Designing a minibinder against a DUF4225 domain protein

The target is a DUF4225 domain-containing protein from Enterobacterales, possibly a single domain of it. Its site is a helical surface where hydrophobic and aromatic side chains lie beside a positively charged patch.

Target sequence: MGTSAYSHLRYDLNNYIVELQRVATLAASFIIKDSIIRNEYLGEIDSSVRDYQSRFDAEMNPQKKMGIIEELKAELQLTQREYQMLRMKDRVIYAVTDVFEEHGVLKYAKVAGGVVGGGIEAWGGYRLSKLGKTLNLKAMRGVGIMLVAHGLNDVYESVSPLIYEHKEAGILRKIYREAAKLAGFDDDAGDLAYSGVDFSLTLYAAIRMPVLTQNPNRLALKYLGDQPGTGKLFRHASNDFISKWASRNGAMKLYFTGSTLYKAKAMFIDDGYKFND

Starting binder, 65 residues: DDEAEKIIKKMTPKELVKLMPDLIPKFIKKAADDDDDDDDDDDLDTIFDILFRIMYYLLKHLENR

Modelled complex:
């Protein structure tokens, strides 16, 4: 409370600025992949730093100077929390969109296709569900969980011949078949429902991700409350999570469209949805 | 865990596949519990980790064919 408490205000300001710049540089280096977006983020951090410094220098009241320092400290804490959340999920966030574009198109598709494809679907679905939970997006978590279930069921069905002399329907397919039977249909209808849901979930993930779109109004001021990850870092990281469709050049869009139409034809016109156990 | 890894690593492909019909419903049931309790998330992660290790060693056996 004496003169020595106020003599440390500039020191504290400078320390928080240095730490904010350090954390922002780490985030820009390891989280934000697009160099243009990375530079925009660092530019906004630099602008914020200059704003804090200008406000601090212009303020004559030591109590109000401490208020400015508390604002800076809060931004640092938010940035650190955002970095920690994204760092824990950094491979998940960027890998999700790549995984779901290639459902059924794998390096070893002909040799171990169902096992590898199902495994990638389950892995991507698991990472999508964790992302949905971290961001409090229940729809994304639900899609991720369903992708895990379908991917695991596909793996089981692909390796079941190693145990049995015949194809063995996995538990998830049996659930769809039971639902179809209760509705007055047969096993082929259940298989159609299974394949239709699987295709739809895969398409959702391949086209719509990322949903990690920073909404300025979802900061701690909204019904999300004190949810971490609502600051500048999430806004700029979400620019790296634009939909995979939006990120595609024309040639890649044509390839995806042709591959998707081919798979749809094979599955629903050529009756590939039928399990034939 | 290291214990699960040691057990799964020694299992045959037939033994590994037989675990999946029991574990997949457990994952689905735990995931369907729609509370925001972090305790359920730890159990979910454990079940998924076991399932993914099973898939990894199944893929390893398929590469050897």
């Amino acid at each position: 409370m004496g003169t020595s408490a106020y003599s440390h205000l500039r020191y504290d300001l400078n320390n928080y600025i240095v730490e904010l710049q350090r954390v922002a540089t780490l985030a820009a280096s390891f989280i934000i992949k697009d160099s243009i977006i990375r530079n925009e983020y660092l530019g906004e951090i630099d602008s914020s730093v200059r704003d804090y410094q200008s406000r601090f220098d212009a303020e004559m009241n030591p109590q109000k100077k401490m208020g400015i320092i508390e604002e800076l400290k809060a931004e640092l804490q938010l940035t650190q929390r955002e970095y920690q959340m994204l760092r824990m999920k950094d491979r998940v966030i960027y890998a999700v969109t790549d995984v779901f574009e290639e459902h059924g198109v794998l390096k070893y598709a002909k040799v171990a296709g169902g096992v590898v494809g199902g495994g990638i679907e389950a892995w991507g679905g698991y990472r999508l569900s964790k992302l949905g939970k971290t961001l409090n997006l229940k729809a994304m978590r639900g899609v991720g969980i369903m992708l895990v279930a379908h991917g695991l069921n596909d793996v089981y069905e692909s390796v079941s011949p190693l145990i049995y002399e015949h194809k063995e329907a996995g538990i998830l397919r049996k659930i769809y078949r039971e639902a179809a039977k209760l509705a007055g249909f047969d096993d082929d209808a259940g298989d159609l429902a299974y394949s239709g849901v699987d295709f739809s979930l895969t398409l959702y993930a391949a086209i719509r991700m990322p949903v990690l779109t920073q909404n300025p109004n979802r900061l701690a001021l909204k019904y999300l409350g004190d949810q971490p990850g609502t600051g500048k870092l999430f806004r700029h990281a979400s620019n790296d999570f634009i939909s995979k469709w939006a990120s595609r050049n024309g040639a890649m869009k044509l390839y995806f469209t042709g591959s998707t139409l081919y798979k749809a034809k094979a599955m629903f016109i050529d009756d590939g949805y039928k399990f034939n156990d | 865990d290291d214990e699960a890894e040691k057990i799964i690593k020694k299992m045959t492909p037939k033994e590994l596949v037989k675990l999946m019909p029991d574990l997949i419903p457990k994952f689905i049931k735990k995931a369907a519990d729609d509370d925001d309790d972090d305790d359920d998330d730890d159990d979910l992660d454990t079940i998924f980790d076991i399932l993914f290790r099973i898939m990894y060693y199944l893929l390893k056996h398929l590469e050897n064919r």

The binder's second and third helices cover the hydrophobic surface, while its aspartates pair with target Lys130, Lys133 and Arg141. All structures and binding outcomes here are computed, and none has been measured. Each candidate mutates the current lead, the best binder so far, and is compared with it.

What happens with threonine in place of Pro25 and proline in place of Ala31?

Predicted binding is about the same, so the starting design stays. In the second helix, Thr25 only grazes target Ile171, where proline had rested, and Pro31 keeps alanine's contact with target Ile145.

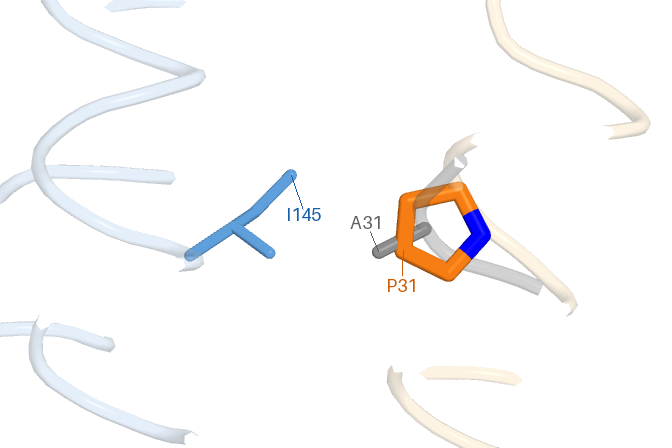
Proline (orange) in place of Ala31 (gray), beside target Ile145 (blue). Each close-up shows one of several predicted models, with close polar atoms joined by dashes; some don't hold up in repeat predictions, and the text doesn't count them.

How about alanine in place of Asp37 and isoleucine in place of Leu59?

The calculation has no real preference, and neither mutation is kept. In the binder's loop, Ala37 makes a backbone hydrogen bond to target Lys133, which aspartate hardly reached. In the third helix, Ile59 meets target Val115 as the similarly hydrophobic leucine did.

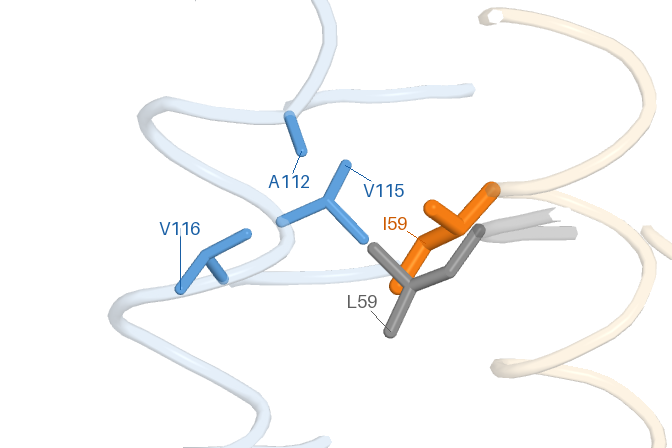
Isoleucine in place of Leu59, with target Ala112, Val115 and Val116.

What comes of glutamate in place of Lys14, valine in place of Ile24 and methionine in place of Phe27?

This candidate is predicted to bind worse and is dropped. The original second-helix residues lie against target Ile163, Leu152 and Val148, respectively. Shortening one hydrophobic side chain and removing another's ring may loosen the fit, but the mutant cannot be placed reliably on the target, so its contacts are unknown.

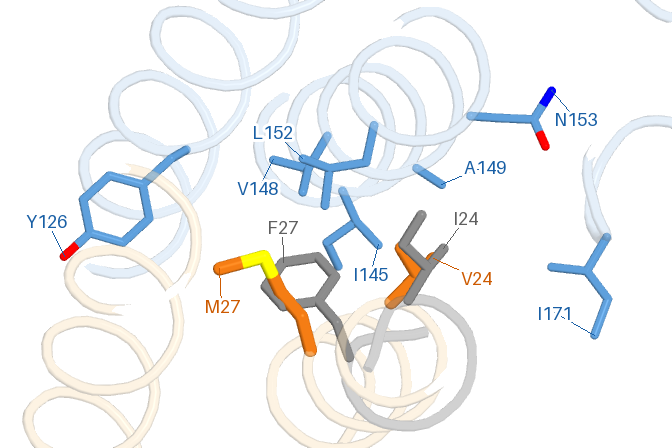
Valine in place of Ile24 and methionine in place of Phe27, near target Val148 and Leu152.

Does glutamate in place of Ala32 matter?

It ranks about level and is not adopted. Neither side chain at this second-helix position holds a steady contact with the target. Elsewhere, binder Pro13, Lys14 and Arg65 gain contacts along target Leu162 to Tyr164, while binder Val17 leaves target Val159.

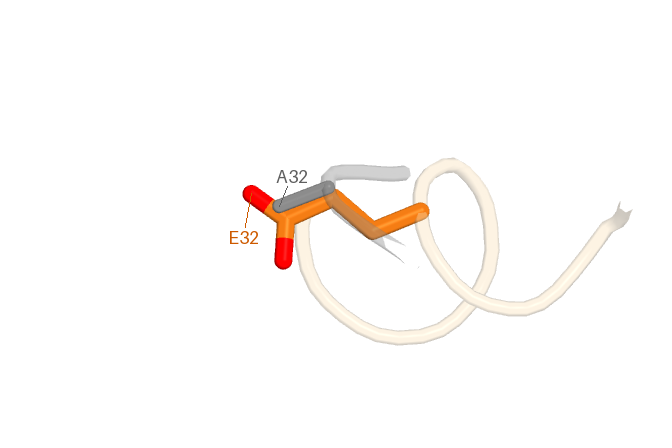
Glutamate in place of Ala32, with no target residue close enough to draw.

What about leucine in place of Pro25, leucine in place of Ile47 and phenylalanine in place of His61?

The result is a far better predicted binder and becomes the current lead. In the third helix, Phe61 settles against target Ile163, whereas histidine had no steady partner; position 47 has none before or after. Leu25 retains the contact with target Ile171, and binder Val17 now reaches target Ser160. The new ring may bury more hydrophobic surface, and removing proline may steady the second helix, but no single mutation can be credited.

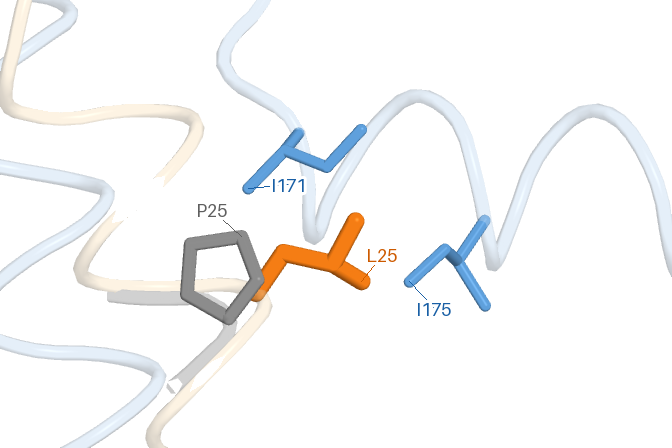
Leucine in place of Pro25, with target Ile171 and Ile175.

How does the binder fare with tryptophan in place of Pro21, methionine in place of Ile24 and glutamate in place of Asp36?

It ranks far worse, leaving the current lead unchanged. Trp21, in the second helix, keeps target Tyr156 and adds Gly170, Ile171 and Lys174. Met24 keeps target Leu152 but trades Ile171 for Asn153 and Tyr156, and the loop's Glu36 preserves a salt bridge to target Lys138. However, binder Ile28 and Ala31 lose target Ala149 and Ile145, so the added bulk may be displacing the helix.

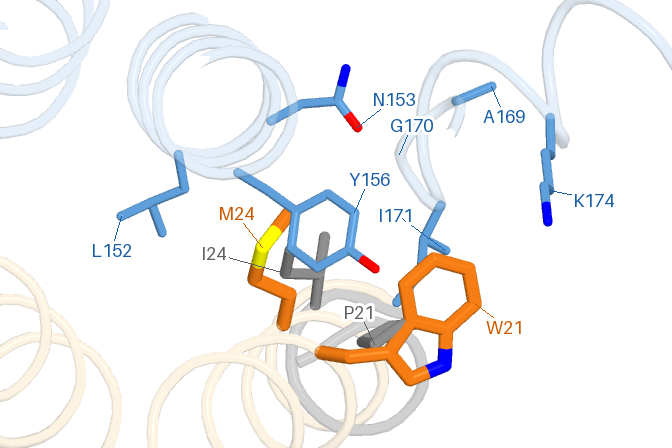
Tryptophan in place of Pro21 and methionine in place of Ile24, near target Leu152, Tyr156, Ile171 and Lys174.

What follows from leucine in place of Ile24 and valine in place of Leu62?

The calculation favors this pair, and both are carried forward. Leu24 holds on to target Leu152 and Ile171 and also reaches Asn153, while Val62 in the third helix still meets target Leu162. Leucine's shape or its greater preference for helices might help, even though binder Met20 loses target Val155 and binder Ile28 loses target Ala149. The two mutations' effects cannot be separated.

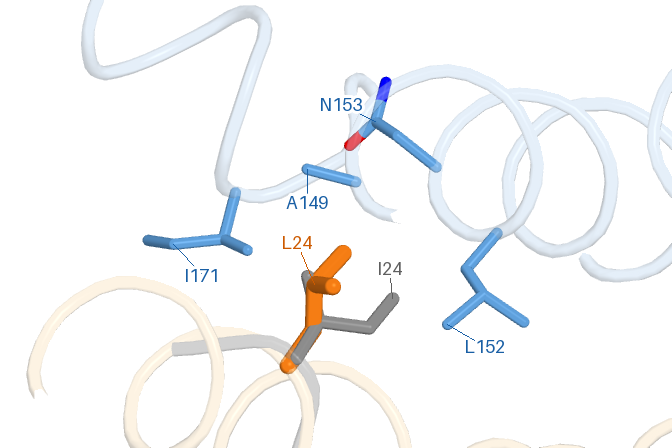
Leucine in place of Ile24, with target Leu152, Asn153 and Ile171.

And lysine in place of Met20, with tyrosine in place of Leu44?

This candidate is strongly disfavored and set aside. In the current lead, Met20 of the second helix rests on target Tyr156, and Leu44 of the third only brushes target Arg141. No dependable model of the mutant complex emerges, although putting a charge against a hydrophobic surface is a plausible cost.

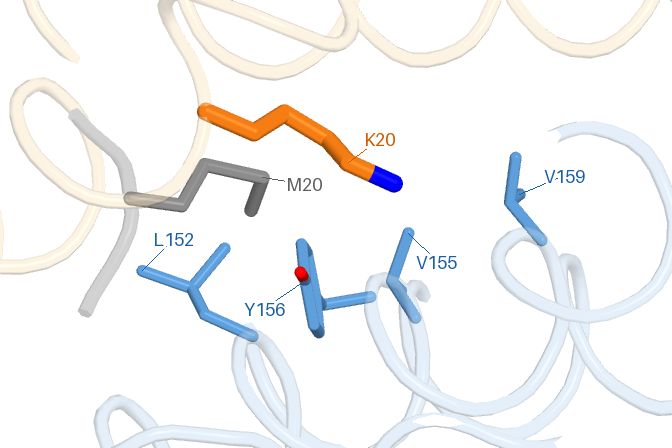
Lysine in place of Met20, near target Val155, Tyr156 and Val159.

What does valine in place of Met55 do?

It is predicted to bind better and joins the current lead. This third-helix position keeps target Val155 but gives up Gly119, which binder Phe52 now covers. Binder Val17 shifts from target Ser160 to Val159, and binder Val62 eases off target Leu162. The gain belongs to this one mutation, perhaps through the resettling of its neighbors.

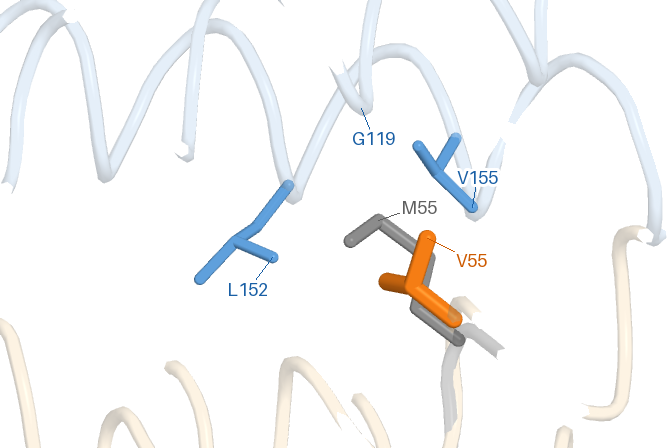
Valine in place of Met55, with target Gly119, Leu152 and Val155.

Where do methionine in place of Phe27, arginine in place of Asp45 and glutamine in place of Val55 leave the design?

It is a far poorer predicted binder, and none is kept. In the current lead, Phe27 and Val55 touch target Val148 and Val155, while Asp45 in the third helix hydrogen-bonds to target Tyr126 and pairs with target Lys130. Arginine could repel that lysine, and polar glutamine may suit a hydrophobic partner poorly. The mutant's placement is too uncertain to confirm either idea.

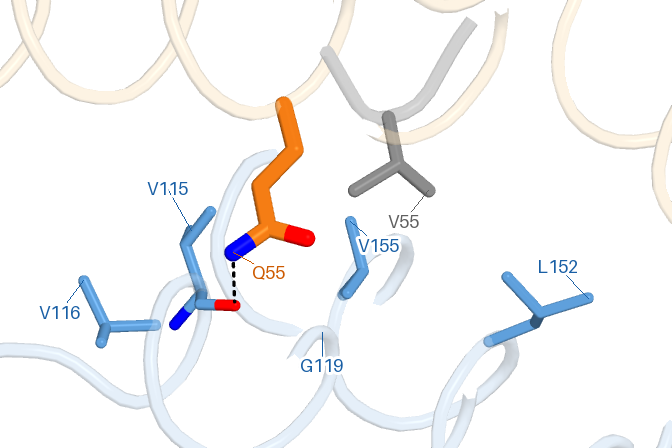
Glutamine in place of Val55, near target Val115, Gly119 and Val155.

What is the effect of tryptophan in place of Lys14, arginine in place of Lys18 and alanine in place of Val62?

Together they rank worse and are discarded. Trp14 adds target Tyr164 to the existing contact with Ile163, while Arg18, a turn along the second helix, skims Tyr164 as lysine did. Ala62 stays marginally in touch with target Val115 and Leu162 but no longer with Val159. These contacts do not clearly explain the decline.

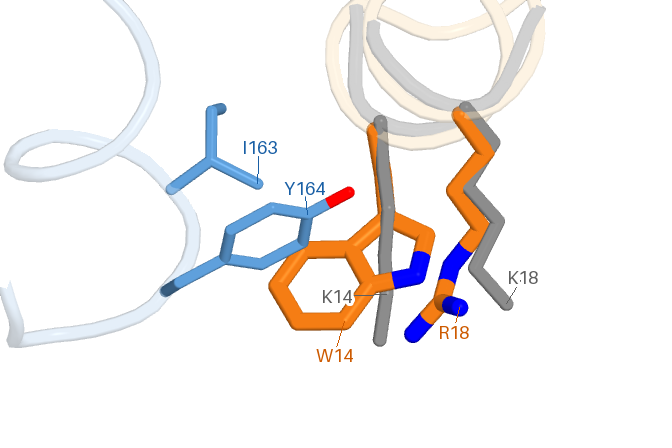
Tryptophan in place of Lys14 and arginine in place of Lys18, with target Ile163 and Tyr164.

How do leucine in place of Met20, isoleucine in place of Val55 and tyrosine in place of Leu59 compare?

Predicted binding is far worse, so the current lead stands. Leu20 keeps target Tyr156 but loses Val155, and Tyr59 moves from target Val115 to Val116. Ile55 extends beyond target Val155 to Leu152 and Gly119, while binder Phe52 loses that glycine. The combination may upset how the hydrophobic surfaces fit together.

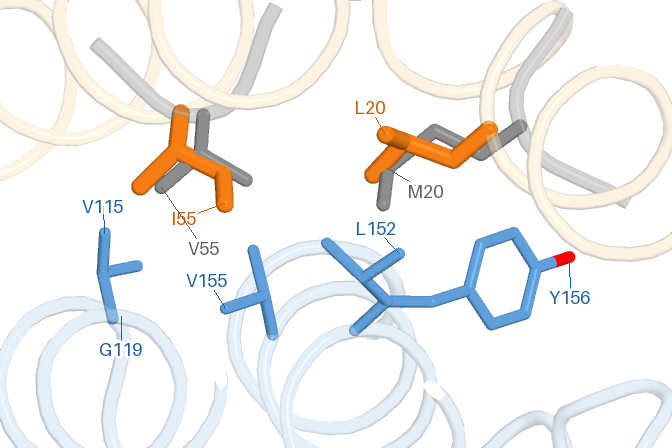
Isoleucine in place of Val55 and leucine in place of Met20, near target Gly119, Val155 and Tyr156.

What about tyrosine in place of Val55?

The two rank about equally, and valine stays. Tyr55 keeps target Val155, spreads onto Val115 and Gly119, and hydrogen-bonds to the backbone of target Val115. A large ring apparently fits here, so small size alone is unlikely to explain valine's advantage over methionine.

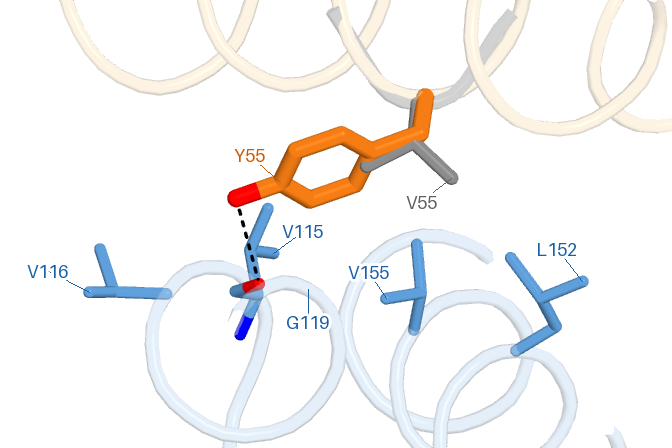
Tyrosine in place of Val55, with target Val115, Gly119 and Val155.

What happens with leucine in place of Ile28 and asparagine in place of Val55?

The calculation disfavors the pair, and it is dropped. In the second helix, Leu28 moves from target Leu172 and Ile175 to Ala149, and binder Leu25 loses target Ile171. Asn55 still meets target Val155, but sets a polar amide against a hydrophobic side chain. Either change could be responsible.

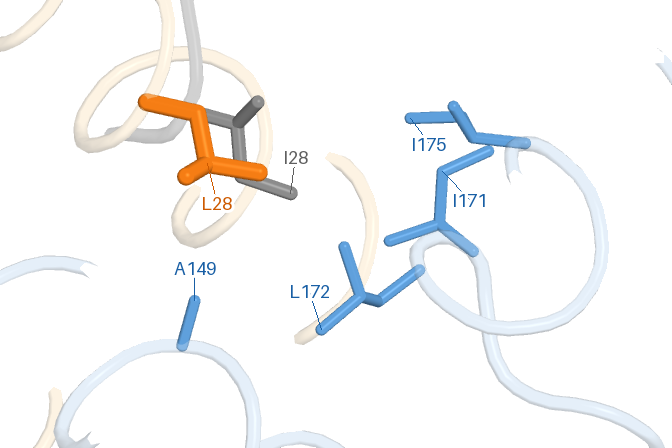
Leucine in place of Ile28, near target Ala149, Leu172 and Ile175.

And phenylalanine in place of Met20, leucine in place of Ile28 and methionine in place of Phe52?

This candidate is predicted to bind about as well as the current lead, which is retained. Phe20 keeps target Tyr156 and exchanges Val155 for Leu152. Leu28 only grazes target Ala149 and Leu172, binder Leu25 again loses target Ile171, and Met52 in the third helix keeps target Gly119 but not Trp123. The ring at position 20 may offset these losses, though it is not tested alone.

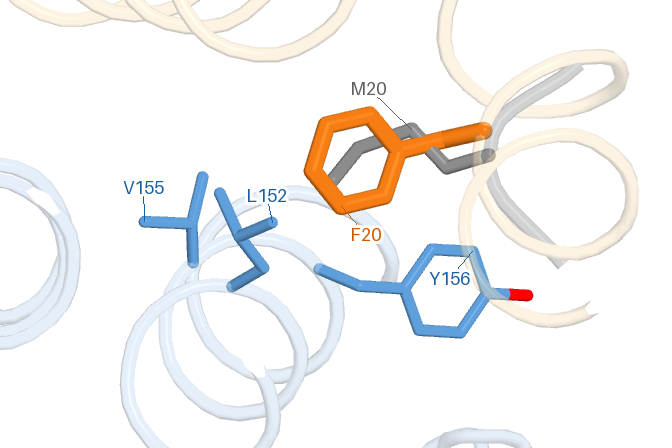
Phenylalanine in place of Met20, with target Leu152, Val155 and Tyr156.

The best design overall carries Leu24, Leu25, Leu47, Val55, Phe61 and Val62. It is predicted to bind far better than the start, with a confidently modelled interface.

Final sequence: DDEAEKIIKKMTPKELVKLMPDLLLKFIKKAADDDDDDDDDDDLDTLFDILFRIVYYLLKFVENR

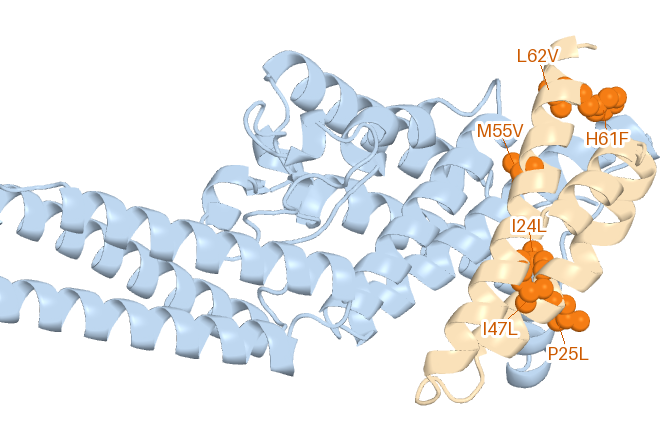
The final complex, with the target pale blue, the binder pale orange and side chains that differ from the start as orange spheres.

What does this target want from a binder? The predictions favor a hydrophobic face spanning two helices. On the binder's second helix, Val17, Met20 and Pro21 gather around target Tyr156, Phe27 covers target Val148, and aliphatic residues at 24, 25 and 28 meet target Leu152, Ile171, Leu172 and Ile175. On the third, aromatic Phe48 and Phe52 lie against target Trp123, Leu59 meets target Val115, and Phe61 meets target Ile163. Opposite target Val155, position 55 is best served by valine or tyrosine. Beside this face, acidic residues at binder positions 36, 41 and 45 pair with target Lys130, Lys133, Lys138 and Arg141.

The predictions disfavor candidates with positive charge at binder position 20 or 45, an amide at 55, methionine at 27, or a bulky ring at 14, 21 or 59, although each of these comes with other mutations. Extra contacts alone do not ensure better predicted binding, particularly when neighboring side chains lose theirs.